# Nanobody variants against a DUF5666 domain-containing protein

The target was a bacterial DUF5666 domain-containing protein.

Target sequence: MSITLRGKIERKSLGMGAWALVTEEGKTYELKDPPSQLKKDQAKVQVTGNVRDDVMTIAMIGPVLEVTSFEVLD

Starting nanobody, numbered sequentially along the chain: QVQLVESGGGLVQAGGSLRLSCTASGYSLSKSVNAWYRQAPGKERELVAAITPKGTIEYADSVKGRFTISRDNTKNTVSLQMDSLKPEDTAVYYCNAKGVDYEKVAVIDFWGQGTQVTVSS

Co-folded model of the target and the binder:
């Protein structure tokens, strides 16, 4: 399912490290292989992507989001 | 109502073996990340082994080669075979299942009550 979300990027230090999107509503998604431009802790972004209910990781910080497009906000 | 029930703990001499079992009711382990954690007195709870729905497995370095995690989806059971046990393995062992509630955008986190494993020298 494709969705568009606005929020803040957070680096999570579990295992090899994981990247999360914490939405303005306070919900947390784990980013699957995010583009390098989104790998900036605390960056404000708007992302569009697919929720991957067929993927679970050892980190398990939230539903997995596969990013299809994005905009970094200031 | 979701329950995780562990069994198989007990007292064993160093070098011995135990098999822990965890059976879930009210929740399907096939759709979750299943894990065993342990906590020794005065220490933090630590991951021992985990298995994902797709069958990817991870072990703590301290147990690699001695412990084996497995899951039987038809019995809704996850097991931990513990061989070559050492006194350092003494701890309460906890079964854990983590899933995702996609409507609430939340991790669903279930824990068993724990089973004591004691390894004597």
């Amino acid at each position: 399912m494709s969705i568009t979300l606005r929020g803040k990027i957070e680096r999570k230090s579990l295992g090899m490290g994981a990247w999360a999107l914490v939405t303005e509503e306070g919900k947390t998604y784990e980013l699957k292989d995010p583009p390098s431009q989104l790998k900036k802790d605390q960056a404000k972004v708007q992302v569009t992507g697919n929720v991957r209910d067929d993927v679970m990781t050892i980190a398990m910080i939230g539903p997995v989001l596969e990013v299809t497009s994005f905009e970094v906000l200031d | 109502q979701v329950q995780l029930v562990e069994s198989g703990g007990g007292l064993v001499q160093a070098g011995g073996s135990l098999r822990l079992s965890c059976t879930a009711s009210g929740y399907s382990l096939s759709k979750s990340v299943n894990a065993w954690y342990r906590q020794a007195p005065g220490k933090e709870r630590e991951l021992v082994a985990a298995i994902t729905p797709k069958g990817t497995i991870e072990y703590a370095d301290s147990v690699k080669g001695r412990f084996t995690i497995s899951r039987d989806n038809t019995k809704n059971t996850v097991s931990l075979q513990m061989d070559s046990l050492k006194p350092e393995d003494t701890a309460v062992y906890y079964c854990n299942a983590k899933g995702v509630d996609y409507e609430k955008v939340a991790v669903i986190d279930f824990w068993g009550q724990g089973t004591q494993v004691t390894v004597s020298s």

Every structure and binding effect described here is a computed prediction, not a measurement.

## V33T and V100I

Replacing V33 in CDR1 with threonine and V100 in CDR3 with isoleucine was predicted to be helpful. V33 had rested against the target's M56 and M60. Threonine, similar in size but polar, kept M60 and made a hydrogen bond to the backbone of target T57. V100 had touched target M56 and P63, and the longer isoleucine reached M60 and G62 as well. Either the new bond or the fuller nonpolar packing could explain the gain. This variant became the incumbent.

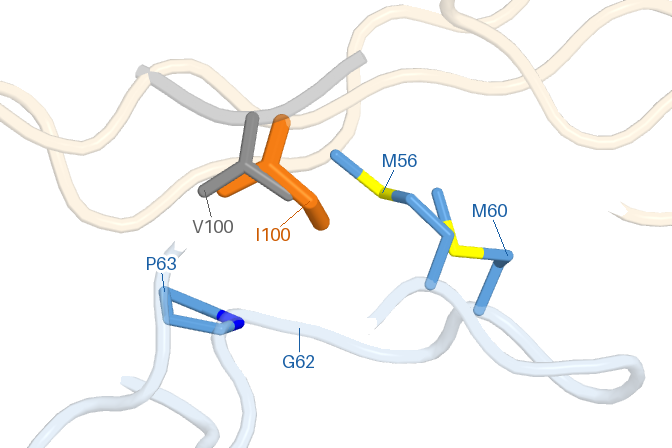
V100I beside target M56, M60, G62 and P63, with the old side chain in gray, the new one in orange and target residues in blue. Each close-up shows one of several predicted models, with close polar atoms joined by dashes; the description keeps to bonds found in a majority of the models.

## I51T and I100V

The calculation disfavored I51T combined with I100V. In CDR2, I51 had only grazed target I58, and threonine had no persistent contact. Valine at 100 held target M60, G62 and P63 but lost M56. The binder's Y102 gained a hydrogen bond to the backbone of target R52, apparently too little to compensate. Reduced packing at 100 was a plausible cause, although I51T may have contributed.

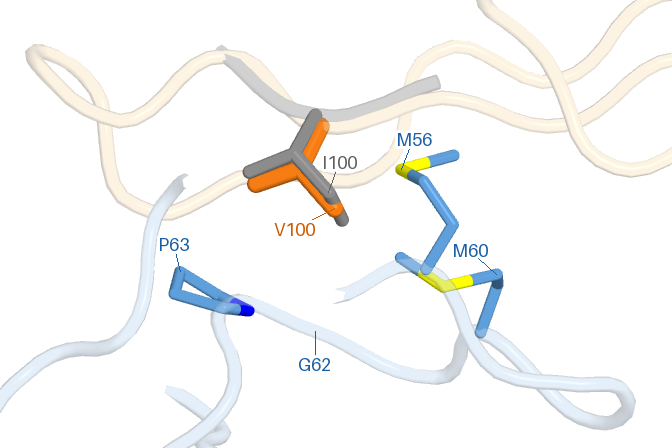
I100V with target M56, M60, G62 and P63.

## T33I, P53S and K104I

Together, T33I, P53S and K104I were predicted to be very harmful. The variant could not be placed reliably on the target, so only the old contacts were informative. T33 had bonded to the backbone of target T57, P53 in CDR2 had lain against target M56, and K104 in CDR3 had made a backbone hydrogen bond with target K27. Isoleucine lacks threonine's hydroxyl, and serine lacks proline's rigidity; either loss might have mattered.

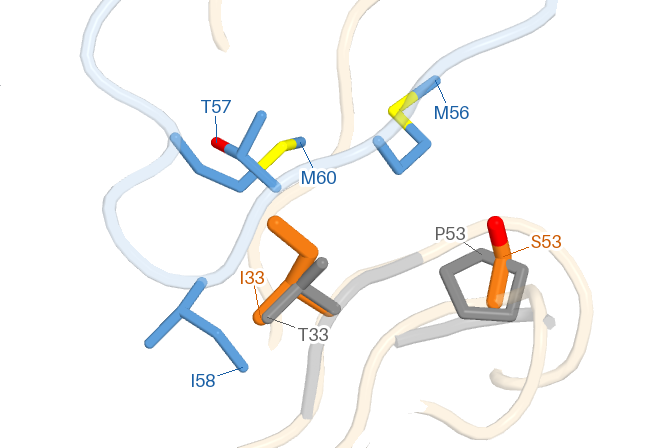
T33I and P53S laid onto the incumbent's pose, near target M56, T57, I58 and M60.

## I100V and V105E

The pairing of I100V with V105E was strongly disfavored, and no trustworthy binding arrangement emerged. In the incumbent, V105 of CDR3 sat against the target's K27, Y29 and P63. Glutamate might seem a natural partner for that lysine, but it would also put a charge beside an aromatic ring and a proline. That mismatch may have compounded the shortening at 100.

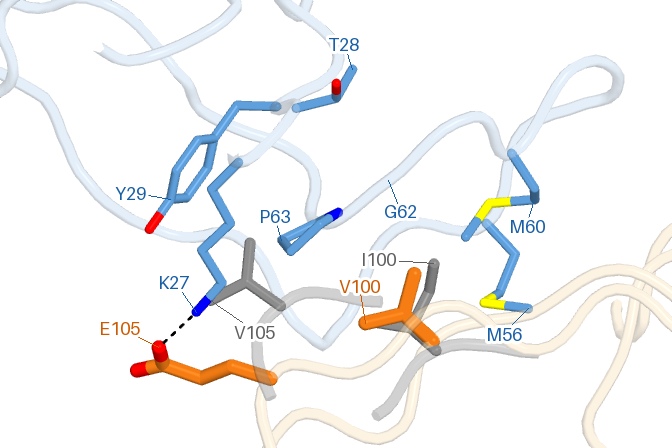
I100V and V105E with target K27, Y29, M56, M60 and P63.

## I100F and Y102F

Phenylalanine at both CDR3 positions, I100F and Y102F, was predicted to do considerable harm. F100 touched the same target residues as isoleucine had, while F102 kept the tyrosine's partners, target V51, D53 and P63, and added M56. These contacts did not explain the result. The bulky ring at 100 may have fitted poorly, since touching a surface is no guarantee of matching its shape.

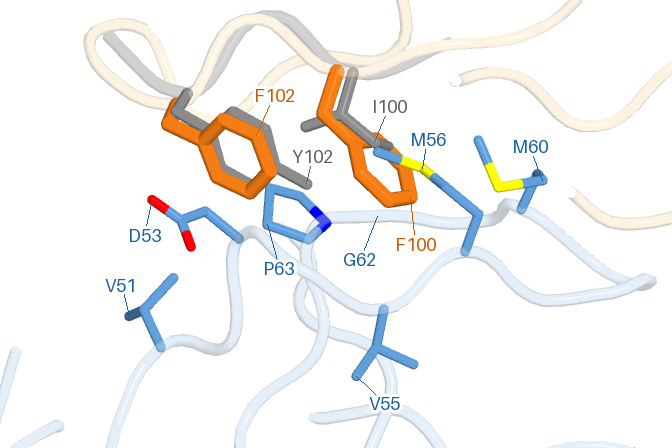
Y102F and I100F among target V51, D53, M56, M60, G62 and P63.

## A50L, K54A and Y59F

The calculation came out heavily against the CDR2 replacements A50L, K54A and Y59F, leaving the binder's placement uncertain. A50 had packed against target I58, whereas K54 had merely brushed target D54 and Y59 had no lasting partner. Leucine may have been too large for the space occupied by alanine's methyl group, though the other replacements could not be cleared.

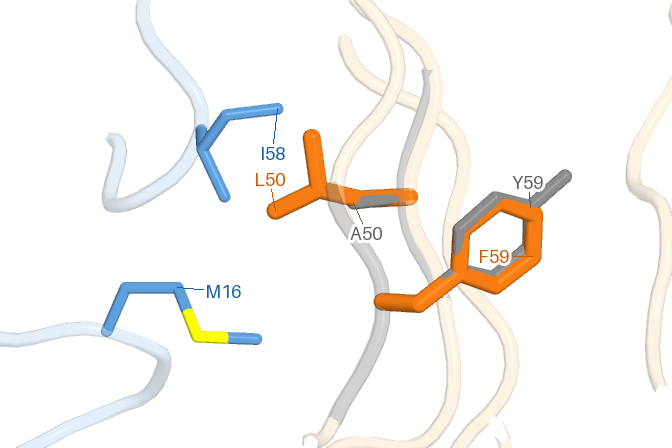
A50L and Y59F laid onto the incumbent's pose, near target M16 and I58.

## E58H, G99T and Y102F

The combination of E58H, G99T and Y102F was favored by the calculation. In CDR2, E58 had touched target M16 and I58; histidine retained I58 and removed a negative charge from this nonpolar neighborhood. G99 in CDR3 had skimmed target M60, and threonine lightly touched M56 too. F102 again added target M56 to V51, D53 and P63, suggesting that a ring without a hydroxyl suited this largely hydrophobic patch.

The credit could not be divided, but the presence of Y102F here made I100F the likelier liability in the earlier double phenylalanine variant. All three replacements were carried into the new incumbent.

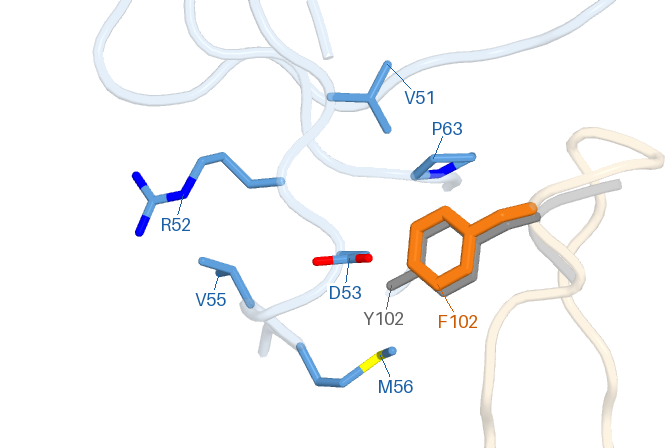
Y102F with target V51, R52, D53, V55, M56 and P63.

## I100V, F102Y and K104E

A variant carrying I100V, F102Y and K104E was predicted to be very harmful to binding. Both V100 and Y102 lost target M56, although the tyrosine bonded to the backbone of target R52 and the binder's T33 picked up target I58. E104 preserved the backbone bond to target K27, as a main-chain interaction can despite a reversal of charge. Poorer coverage of M56 offered one explanation, with the charge change another possibility.

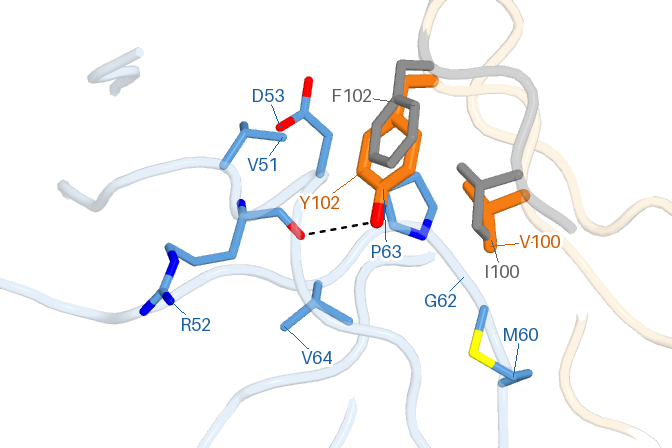
F102Y and I100V with target V51, R52, D53, M60, G62 and P63.

## K98T and V105N

K98T with V105N, both in CDR3, was strongly disfavored and yielded no dependable model of the complex. K98 had lain against target M60, probably using the hydrocarbon stretch of its side chain, which threonine could hardly match in reach. Asparagine put a polar amide where valine had met target K27, Y29 and P63. Both changes plausibly weakened nonpolar packing.

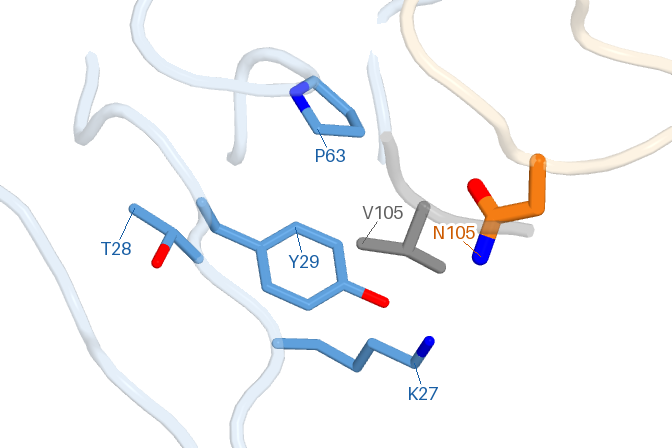
V105N laid onto the incumbent's pose, near target K27, T28, Y29 and P63.

## T99I and I100V

The neighboring replacements T99I and I100V were predicted to be harmful. Isoleucine at 99 gave up threonine's faint contacts with target M56 and M60. Valine at 100 kept M56 this time but lost G62, and the binder's V107 shifted from target I61 to G62. The particular contact lost thus varied, but valine again covered less of the target than isoleucine.

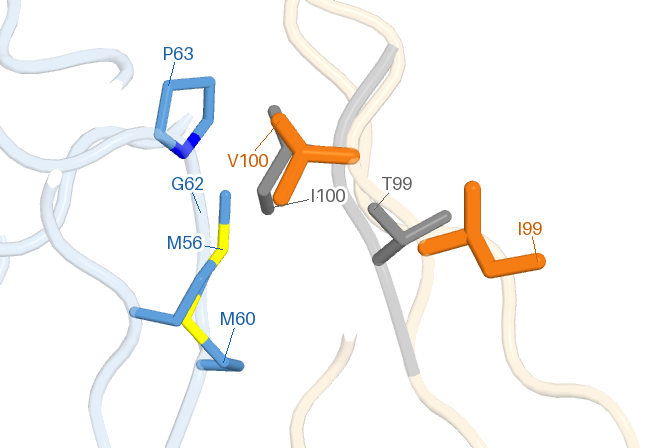
I100V and T99I with target M56, M60, G62 and P63.

## I100Q and F102I

The calculation strongly disfavored I100Q together with F102I. Glutamine made hydrogen bonds to the backbone of target R52, V55 and V64, yet lost the packing against M60 and G62. I102 kept target V51 and D53 while losing M56 and P63. Elsewhere in the binder, T33 left target M60 and V107 gained G62. A buried amide must give up its bonds to water, so the new bonds probably repaid little of the lost packing.

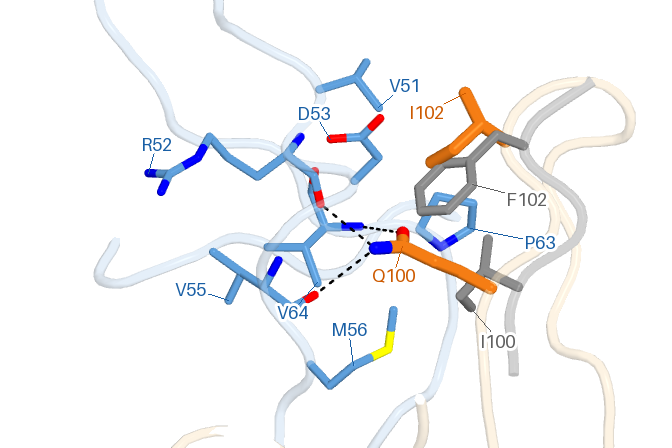
I100Q and F102I with target V51, R52, D53, V55, M56, P63 and V64.

## S32G and D109E

Introducing S32G in CDR1 and D109E in CDR3 was predicted to be helpful. S32 had no sustained contact, and glycine only grazed target M56. Neither acidic residue at 109 engaged the target steadily. So small a change in contacts did not account for the gain, which might have arisen from loop conformation. Both replacements were retained in the new incumbent.

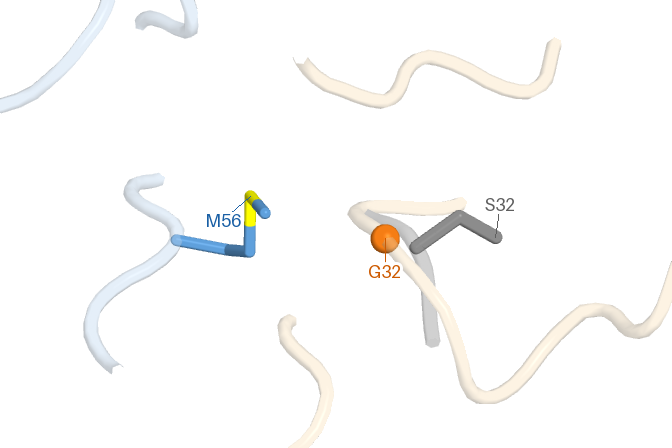
S32G beside target M56.

## T56I, H58E and K98W

T56I, H58E and K98W were, as a set, predicted to be very harmful, and the resulting pose was too uncertain to interpret. The binder's T56, in CDR2, had just brushed target I58. H58 had packed against target M16 and I58, and K98 against M60. Tryptophan may have crowded a site that accommodated a slender lysine, while glutamate returned a charge to nonpolar surroundings.

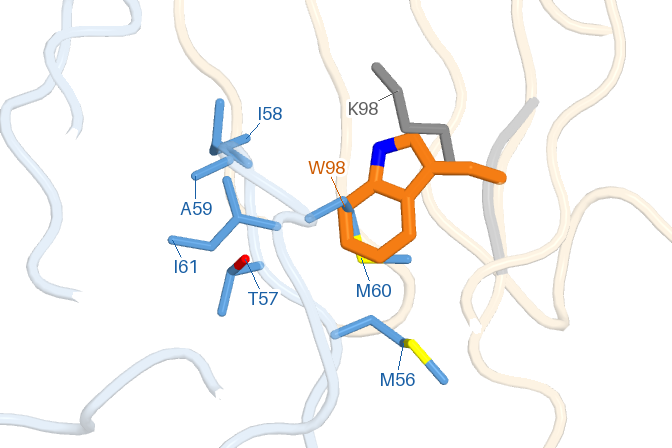
K98W laid onto the incumbent's pose, near target M56, T57, I58, A59, M60 and I61.

## G32Y and P53S

The calculation weighed heavily against G32Y with P53S. Tyrosine found no stable partner in place of glycine's light touch on target M56, and serine only skimmed the methionine that proline had packed against. The binder's I100 also lost M56, although its T52 gained that contact. The changes suggested a looser fit of the loops around this methionine.

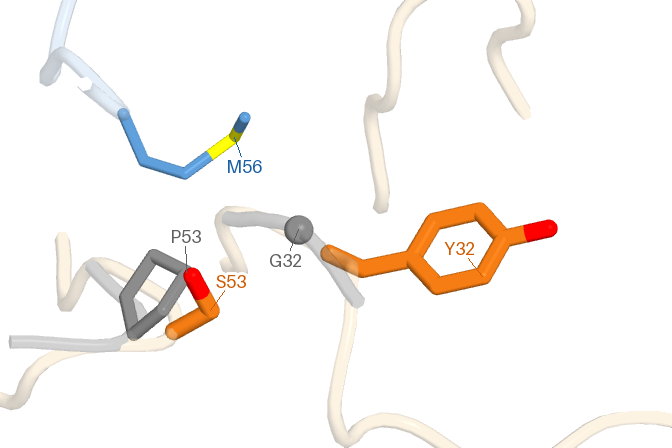
P53S and G32Y near target M56.

## K31L and T52W

Great harm was predicted from K31L and T52W, for which no convincing complex was found. K31 in CDR1 had been at the fringe of target M56, whereas T52 in CDR2 had packed directly against target T57 and I58. Crowding by the much larger tryptophan was the more obvious explanation, though it was not tested alone.

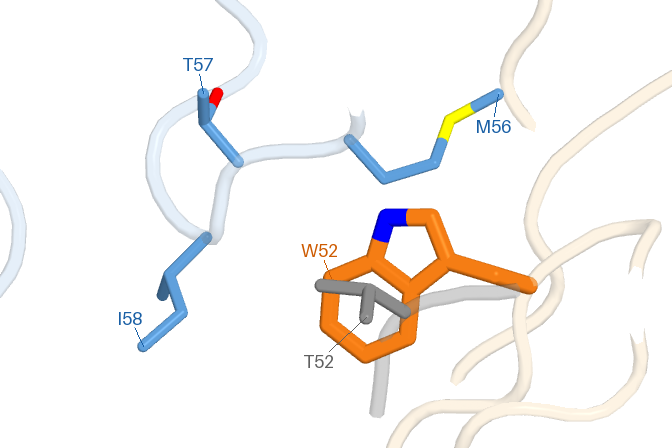
T52W with target M56, T57 and I58.

## I100P, F102Y and K104S

The CDR3 replacements I100P, F102Y and K104S were strongly disfavored. Proline lost target G62, and tyrosine again lost target M56 while touching R52 and bonding to its backbone. S104 maintained the backbone bond to target K27. The binder's T33 moved from target M60 to I58, and V107 gained G62. Proline's backbone constraint may have reshaped the loop, and the bond to R52 once more failed to rescue a variant.

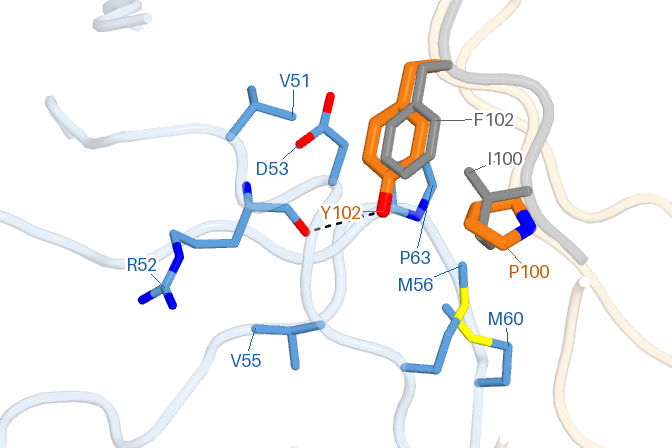
F102Y and I100P with target V51, R52, D53, M56, M60 and P63.

## P53R, I100L and F102I

Combining P53R, I100L and F102I was predicted to be very harmful. Arginine stayed against target M56 and added a hydrogen bond to the backbone of target D54, while leucine kept all of isoleucine's partners. The visible loss lay at 102, where isoleucine held target D53 and P63 but not V51 or M56. As in the earlier F102I variant, a branched chain seemed unable to span the surface covered by the ring.

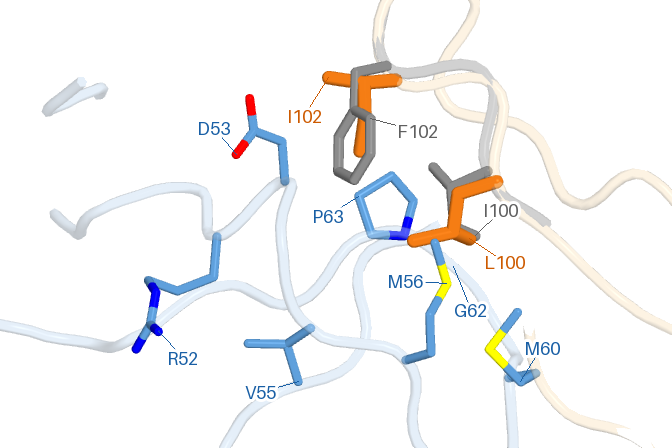
I100L and F102I with target D53, M56, M60, G62 and P63.

## A50G and F102D

A50G with F102D was strongly disfavored by the calculation. Glycine retained only a trace of alanine's contact with target I58. Aspartate made no steady contact, perhaps because it was short, charged and repelled by target D53. The binder's I100 lost target M56, G62 and P63, suggesting that this part of CDR3 had pulled away. New contacts from binder T33, L47 and V107 to target I58, G15 and G62, respectively, did not make up the deficit.

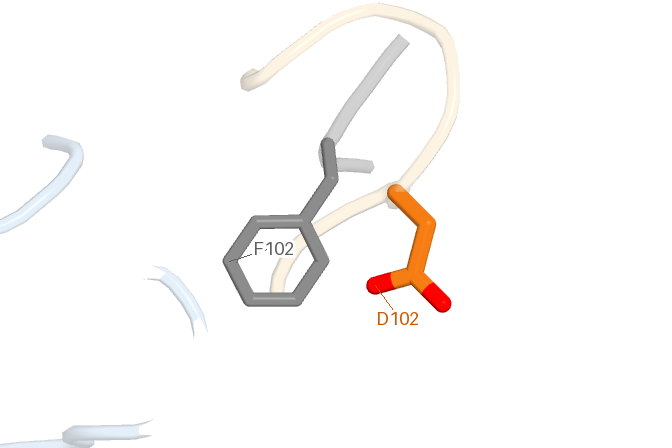
F102D, with the old binder laid onto the new pose and no target residue close enough to be drawn.

## The resulting design

The best design overall was the incumbent established by S32G and D109E, which also carried V33T, E58H, G99T, V100I and Y102F. The calculation favored it by a wide margin over the starting nanobody and modelled its interface with confidence.

Final sequence: QVQLVESGGGLVQAGGSLRLSCTASGYSLSKGTNAWYRQAPGKERELVAAITPKGTIHYADSVKGRFTISRDNTKNTVSLQMDSLKPEDTAVYYCNAKTIDFEKVAVIEFWGQGTQVTVSS

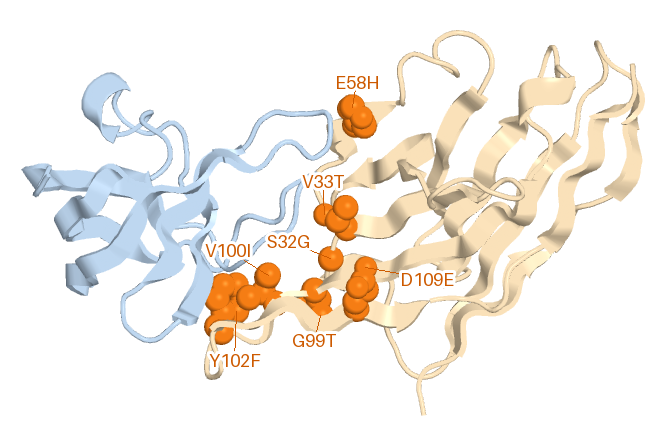
The whole final complex, with the target in pale blue, the binder in pale orange and side chains that differ from the start as orange spheres.

## What the predictions favored

The predictions favored close, mostly nonpolar packing on the target's loop from M56 to P63. In CDR3, that meant isoleucine at 100 across target M56, M60, G62 and P63, and phenylalanine at 102 across target V51, D53, M56 and P63. These were flanked by a long, slender K98 on target M60 and compact valines at 105, against target K27, Y29 and P63, and at 107, against I61. Binder position 104 supplied a backbone bond to target K27.

In the other loops, the favored design used a small polar T33 to bond to the backbone of target T57, and P53 to pack on target M56. Its small A50 and T52, together with H58, surrounded target I58. Glycine at 32, threonine at 99 and glutamate at 109 came with predicted gains but had little or no direct contact.

Because replacements were always made in groups, preferences at single positions remain inferences. On that basis, the predictions argued against added bulk at binder positions 50, 52 and 98, polar or charged residues at 105, and departures from isoleucine at 100 or phenylalanine at 102. They gave no support to trading this packing for extra hydrogen bonds.